The target is small ribosomal subunit protein bS6 from an Opitutae bacterium.

Target sequence: MSKRNYKATMVLDPRGNEGGSDEFISQMSDVIRSVDGEVKKVENLGPQDFARKSSSNLSNGVYFQFDIEADPMLPSRLLEKLSLEKKLDRIVVERL

Starting binder: MTEEELEEVFDELADELAELAPNERLGALGQLLASVSPRSMARFMLKLAEKLEDDEDGEFAMMAKNADGRRVRVKKEGGEIEAVIN

All structures and outcomes here are computed rather than measured, with each effect judged by comparing predicted interfaces.

## Variant 1

D54W/E59F/A64N makes the binder much less likely to bind, by the model. In the starting design, Glu59 on the binder's first strand lies against target Tyr6, Pro72, Met73 and Pro75, Ala64 meets target Arg90, and loop residue Asp54 has no stable partner. The variant cannot be placed reliably, so the responsible change is unknown.

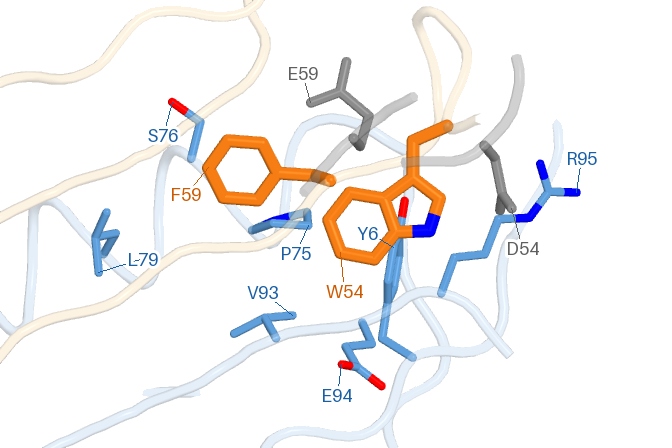
E59F and D54W near target Tyr6, Pro75 and Arg95, with old side chains gray, new ones orange and target residues blue. Throughout, dashed lines are the polar contacts of just the one model drawn; only those that persist from model to model count as bonds in the text.

## Variant 2

With L17H/E24D/E59D, the model rates binding less likely and finds no dependable arrangement. Of the binder residues replaced, only Glu59 has steady target contacts. Aspartate keeps its charge but is a carbon shorter, so reach may matter, although histidine at 17 could also disturb the first helix.

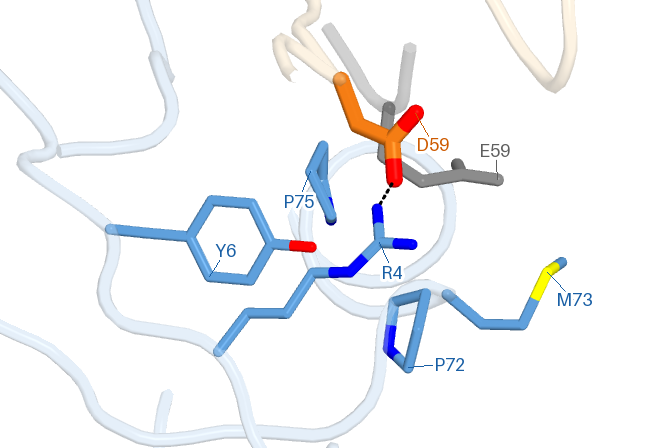
E59D beside target Arg4, Tyr6, Met73 and Pro75.

## Variant 3

The predicted chance of binding falls sharply with E24R/L26Y/M63A. Leu26, on the binder's second helix, normally sits against target Thr9, Val11, Arg90, Ile91 and Val92, while binder Met63 reaches target Leu79, Leu88 and Ile91. Tyrosine may crowd the first patch and alanine underfill the second, but the variant's placement is too uncertain to confirm either.

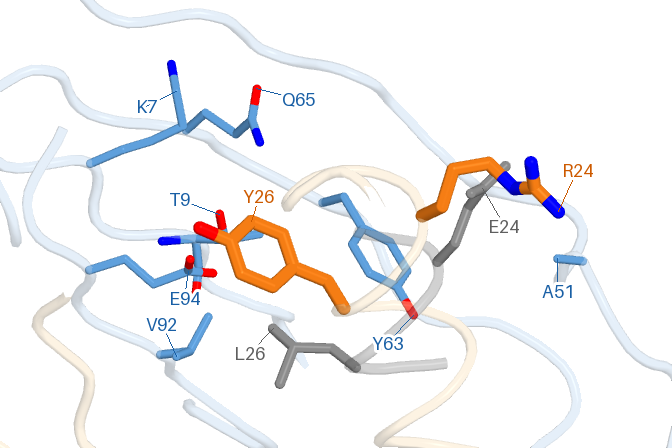
L26Y and E24R laid onto the earlier design's pose, near target Thr9, Tyr63 and Val92.

## Variant 4

N23P/K65R is about as likely to bind as the starting design, by the model, and is not kept. Binder Pro23 gives up the asparagine's hydrogen bond to target Gln48, retains Leu45 and Tyr63, and adds Thr9 and Phe50. Binder Arg65 preserves the hydrogen bonds to the backbone of target Lys86 and Asp89 and forms a salt bridge with Asp89. These additions bring no net benefit.

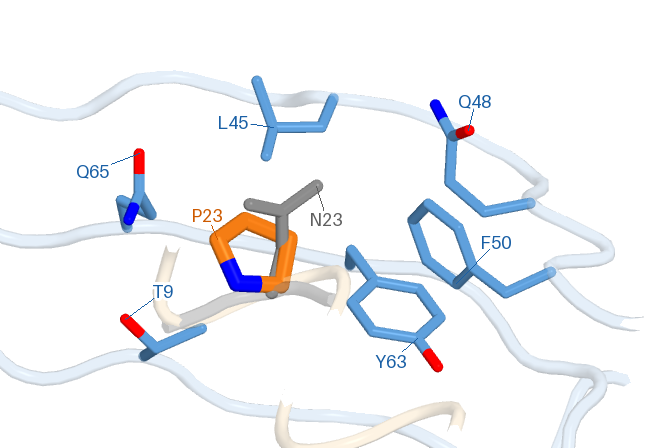
N23P among target Thr9, Leu45, Gln48, Phe50 and Tyr63.

## Variant 5

N23P/K75L is more likely to bind, by the model, and becomes the working design. Pro23 makes the same contacts as before, and its nonpolar ring suits the start of a helix. On the binder's second strand, Leu75 exchanges a salt bridge with target Glu80 for contact with Ser76 and Leu79. Since proline brought no gain alongside K65R, the leucine may be the useful change, though neither is tested alone.

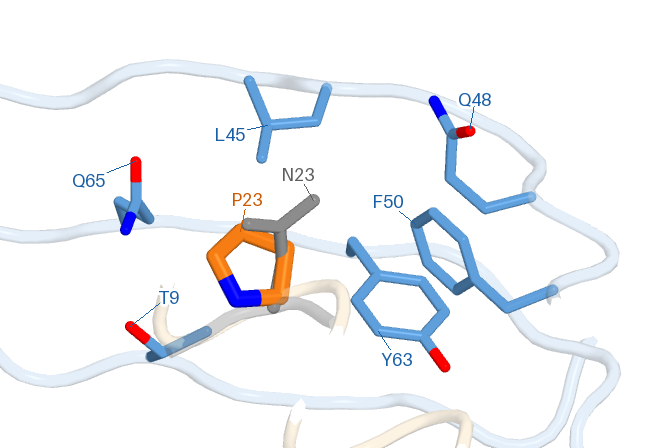
N23P with target Thr9, Leu45, Phe50 and Tyr63.

## Variant 6

The model finds L26Y/F60W/M63H much less likely to bind than the working design and gives it no trustworthy position. Binder Leu26 and Met63 again lose their flexible nonpolar side chains, and Phe60, which rests on target Val92 and Glu94, grows larger. Any of these rings could fit poorly against the target's strands.

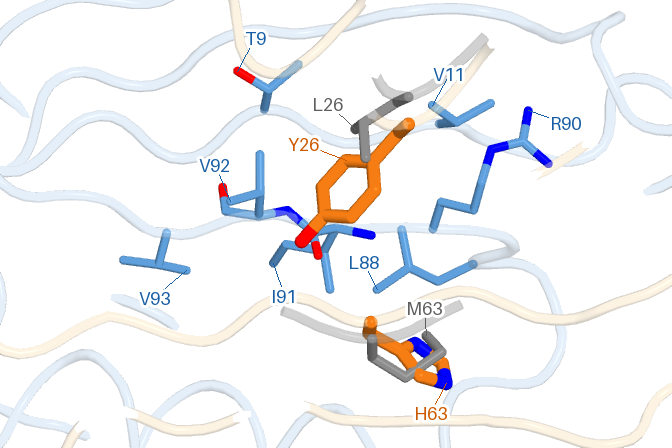
L26Y and M63H laid onto the earlier design's pose, near target Val11, Leu88, Ile91 and Val92.

## Variant 7

Binding becomes less likely in the model with P23D/E77A. Binder Asp23 loses target Thr9 and puts a charge beside Leu45, Phe50 and Tyr63, a largely nonpolar surface. On the binder's second strand, alanine removes the hydrogen bond from Glu77 to target Ser76. Either could explain the decline.

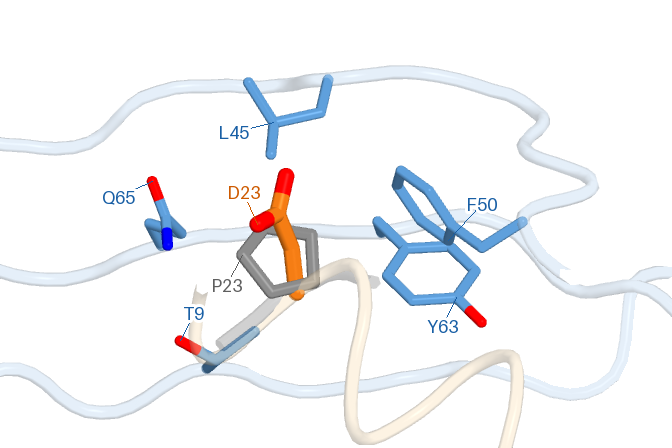
P23D beside target Thr9, Leu45, Phe50 and Tyr63.

## Variant 8

D55E/E59L/A61V is much less likely to bind, by the model, which cannot settle on a complex. In the working design, binder Ala61 fits against target Pro75 and Leu79 while its backbone pairs with Val93. A branched valine might push those strands apart, though the loss of binder Glu59 could also contribute. Binder Asp55 only grazes target Arg95.

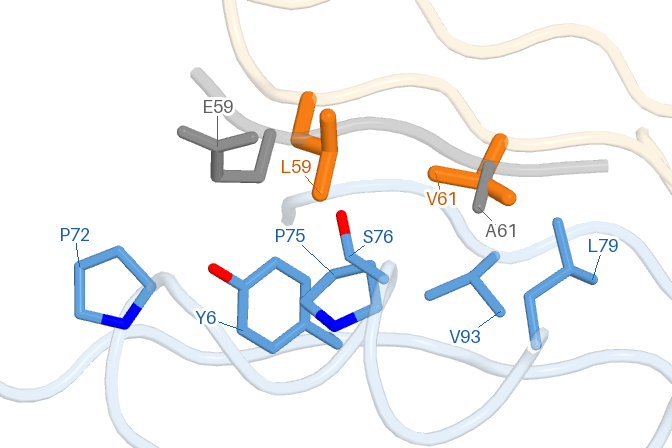
A61V and E59L near target Tyr6, Pro75, Leu79 and Val93.

## Variant 9

For E24Y/M63I, the modelled likelihood of binding drops steeply. Binder Tyr24 touches target Phe50, as the glutamate did. Binder Ile63 keeps its backbone pairing with target Ile91 but touches Leu79 in place of Leu88, and binder Leu26, Glu59 and Leu75 all lose some contact. A short, branched side chain may be unable to fill the space that methionine occupies.

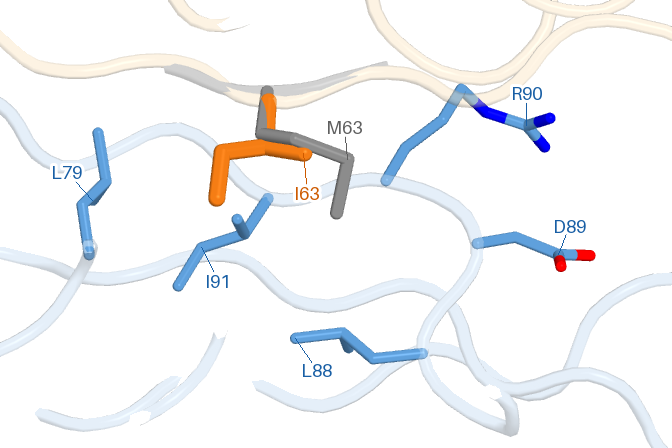
M63I among target Leu79, Leu88 and Ile91.

## Variant 10

E59Y/M62L also leaves the binder much less likely to bind, by the model. Binder Tyr59 lies along target Pro72, Met73 and Pro75 but loses Tyr6, while binder Leu62 retains target Val92. Binder Met63 trades target Leu88 for Leu82 and Ser83, suggesting that these changes shift the neighboring part of the strand.

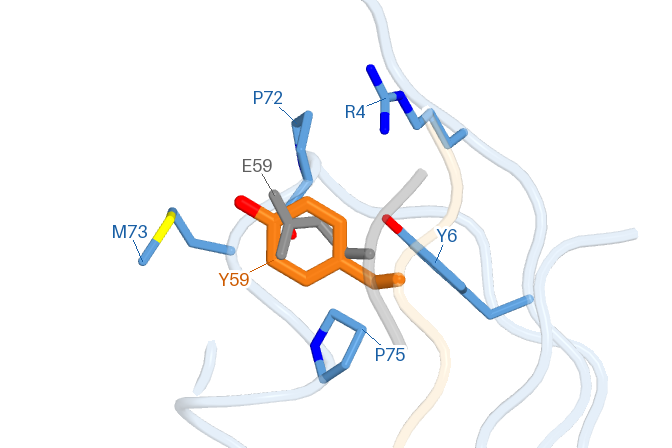
E59Y near target Tyr6, Pro72, Met73 and Pro75.

## Variant 11

The model judges binding far less likely for P23F/M63L/A67G. Binder Phe23 gains target Gln48 but loses Thr9 and Phe50, and glycine removes a marginal loop contact with target Leu58. Binder Leu63 meets target Leu79, Ser83 and Ile91 but, like isoleucine, misses Leu88. That recurring loss suggests methionine's reach matters, although the accompanying changes prevent a firm conclusion.

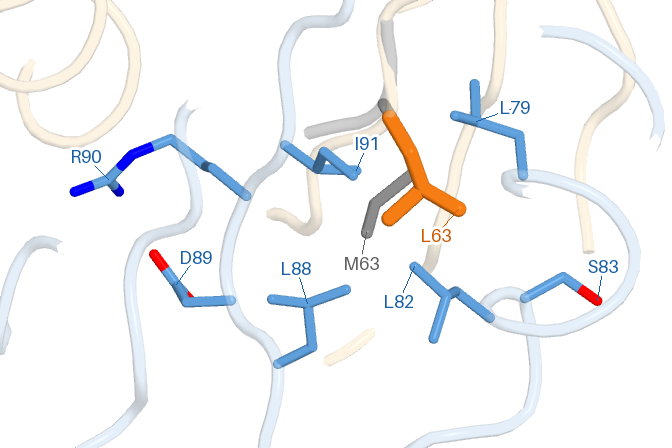
M63L among target Leu79, Ser83, Leu88 and Ile91.

## Variant 12

P23N/L33N/A64S is much less likely to bind, by the model, and yields no reliable complex. The starting design accommodated Asn23, so suspicion falls more on the other changes. Asparagine at 33 may weaken the binder's second helix, and serine puts a polar group on its first strand, where Ala64 meets target Arg90.

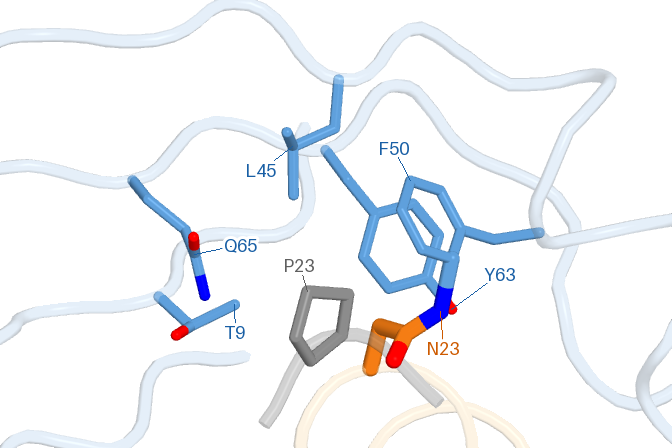
P23N near target Thr9, Leu45, Phe50 and Tyr63.

## Variant 13

G27A/L33K/L52V raises the modelled likelihood of binding, and all three changes enter the working design. Where binder Gly27 only brushed the target, alanine contacts Phe50 and makes a backbone hydrogen bond to Tyr63; it also generally stabilizes helices. Binder Lys33 forms a salt bridge with target Asp89, despite lying against the like-charged Arg90, where leucine had no lasting contact. Val52, on the binder's third helix, scarcely reaches target Glu94, and binder Glu59 gains polar bonds to target Arg4 and Tyr6. The credit cannot be divided among the changes.

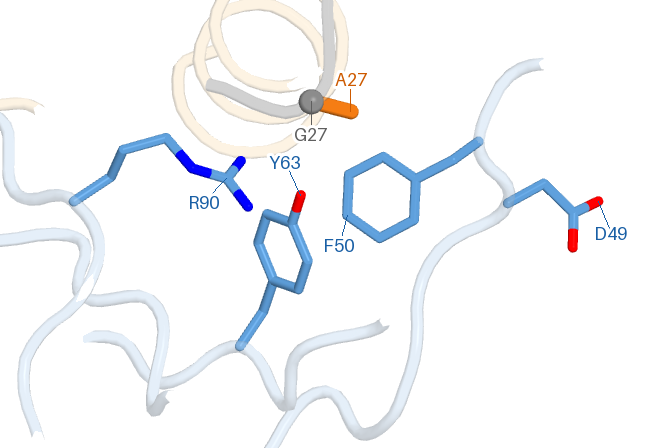
G27A beside target Asp49, Phe50 and Tyr63.

## Variant 14

With P22R/Q31T/M63E, binding is far less likely, by the model, and the binder's position is unresolved. Previously, binder Pro22 touches target Thr9, and binder Gln31 touches target Ala51. Glutamate at 63 would put a charge against target Leu88 and Ile91, which is probably costly, though the two helix changes may add to the damage.

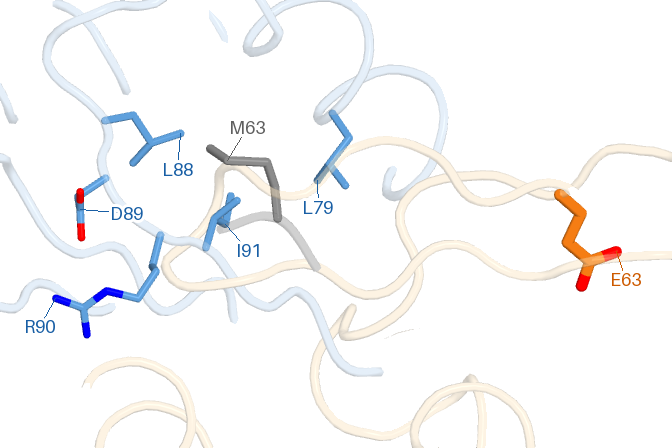
M63E laid onto the earlier design's pose, near target Leu79, Leu88 and Ile91.

## Variant 15

The model rates E24Q/Q31E/F60I more likely to bind, making it the working design. Binder Gln24 donates or accepts a hydrogen bond with target Gln48, where glutamate had no steady partner. Binder Glu31 leaves target Ala51 and only skims Phe50, but binder Leu17 and Leu20 now meet that ring. Ile60, a residue well suited to strands, keeps the phenylalanine's contacts with target Val92 and Glu94. The new hydrogen bond and fuller coverage of Phe50 plausibly contribute.

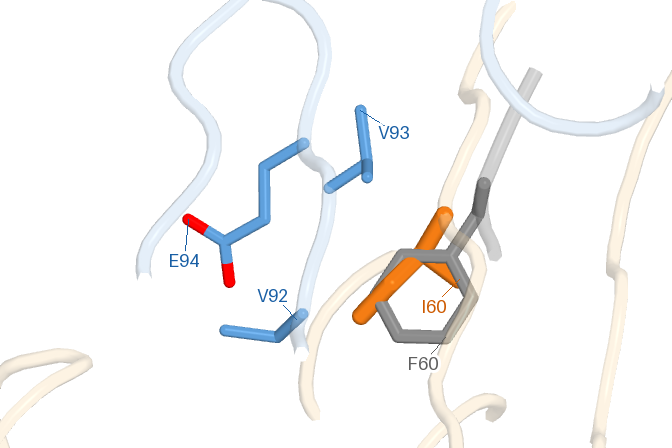
F60I against target Val92, Val93 and Glu94.

## Variant 16

E59M/A64V/R73Q leaves the predicted likelihood of binding essentially unchanged and is not carried forward. Binder Met59 touches target Pro75 but gives up glutamate's salt bridges to Arg4 and Arg95, its hydrogen bond to Tyr6 and its backbone pairing with Arg95. Binder Val64 still meets target Arg90, and position 73 remains peripheral. That polar network thus appears replaceable, unless the other changes compensate.

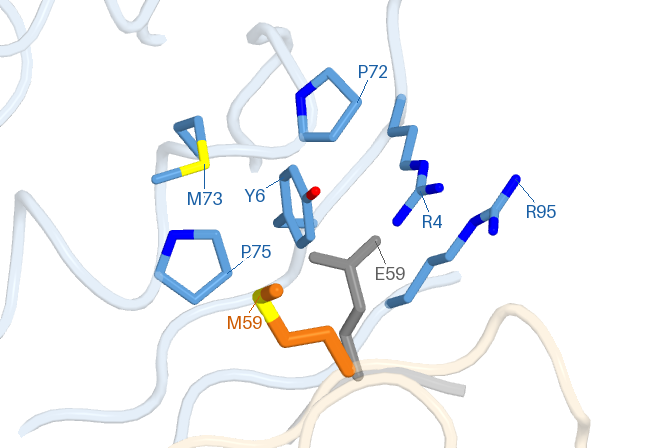
E59M among target Arg4, Tyr6, Pro75 and Arg95.

## Variant 17

P22H/G30E/A64D is much less likely to bind, by the model, with no credible placement. Binder Gly30 and Ala64 both lie by target Arg90, so acidic replacements might seem complementary. Yet glutamate needs far more room than glycine, and aspartate is poorly suited to strands. Histidine also replaces the binder proline that touches target Thr9.

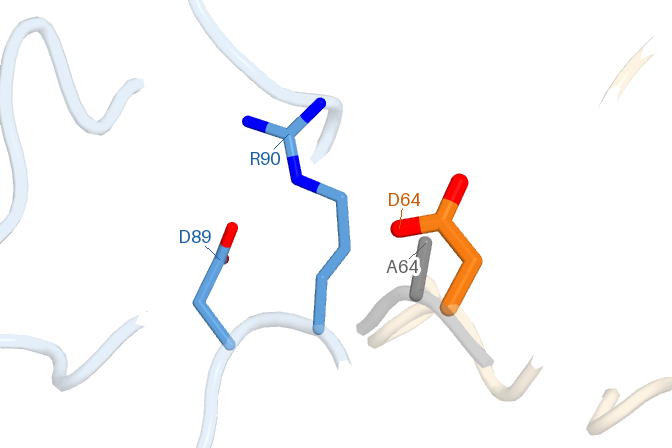
A64D beside target Asp89 and Arg90.

## Variant 18

By the model, L26F/E59K/A64S greatly lowers the chance of binding and leaves the complex undefined. Phenylalanine may crowd the site of binder Leu26, as suspected for tyrosine. Binder Lys59 would face target Arg4 and Arg95 with a like charge, and serine again replaces the nonpolar Ala64.

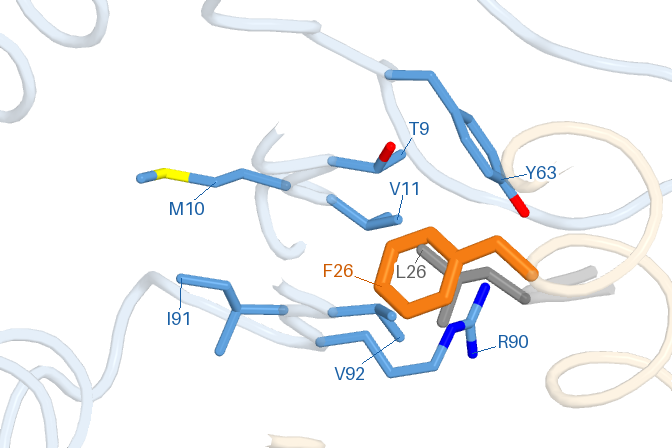
L26F among target Thr9, Val11, Ile91 and Val92.

## What the target favors

The best design is variant 15, which carries N23P/E24Q/G27A/Q31E/L33K/L52V/F60I/K75L. It is much more likely to bind than the starting design, by the model, and its interface is predicted with confidence.

Final binder: MTEEELEEVFDELADELAELAPPQRLAALGELKASVSPRSMARFMLKLAEKVEDDEDGEIAMMAKNADGRRVRVLKEGGEIEAVIN

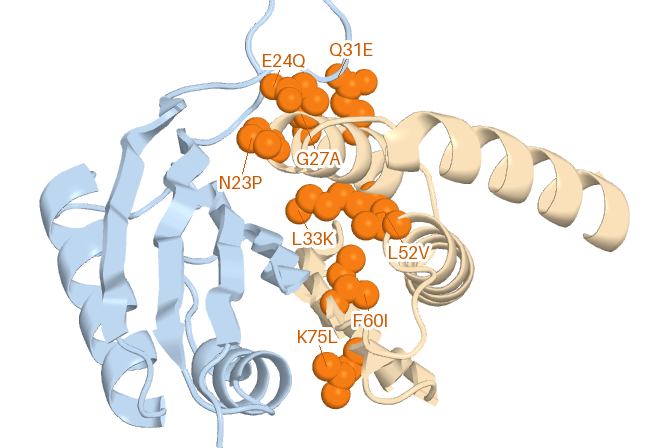
The final complex, with the target pale blue, the binder pale orange and side chains that differ from the start shown as orange spheres.

The predictions favor a binder strand, residues 59 to 65, that pairs through its backbone with the target strand from Asp89 to Arg95. Along it they favor isoleucine at 60 against target Val92, a small alanine at 61 against Pro75 and Leu79, and a long, flexible methionine at 63 reaching Leu88 and Ile91. Binder position 64 accepts alanine or valine, and position 65 lysine or arginine. Glutamate at 59 complements target Arg4 and Arg95, although methionine is tolerated.

On the binder's second helix, the predictions favor leucine at 26 against target Thr9, Val11, Ile91 and Val92, proline at 23 against Leu45, and alanine at 27 against Phe50 and Tyr63. At the edges, the best design pairs binder Gln24 with target Gln48, Arg25 with Glu94, Lys33 with Asp89 and Leu75 with Ser76.

The predictions argue against aromatic rings at binder position 26, any of the tested replacements for Met63, polar residues at 64, and aromatic or positive residues at 59. Because every variant combines several changes, these preferences are inferences from patterns, and no single substitution is established on its own.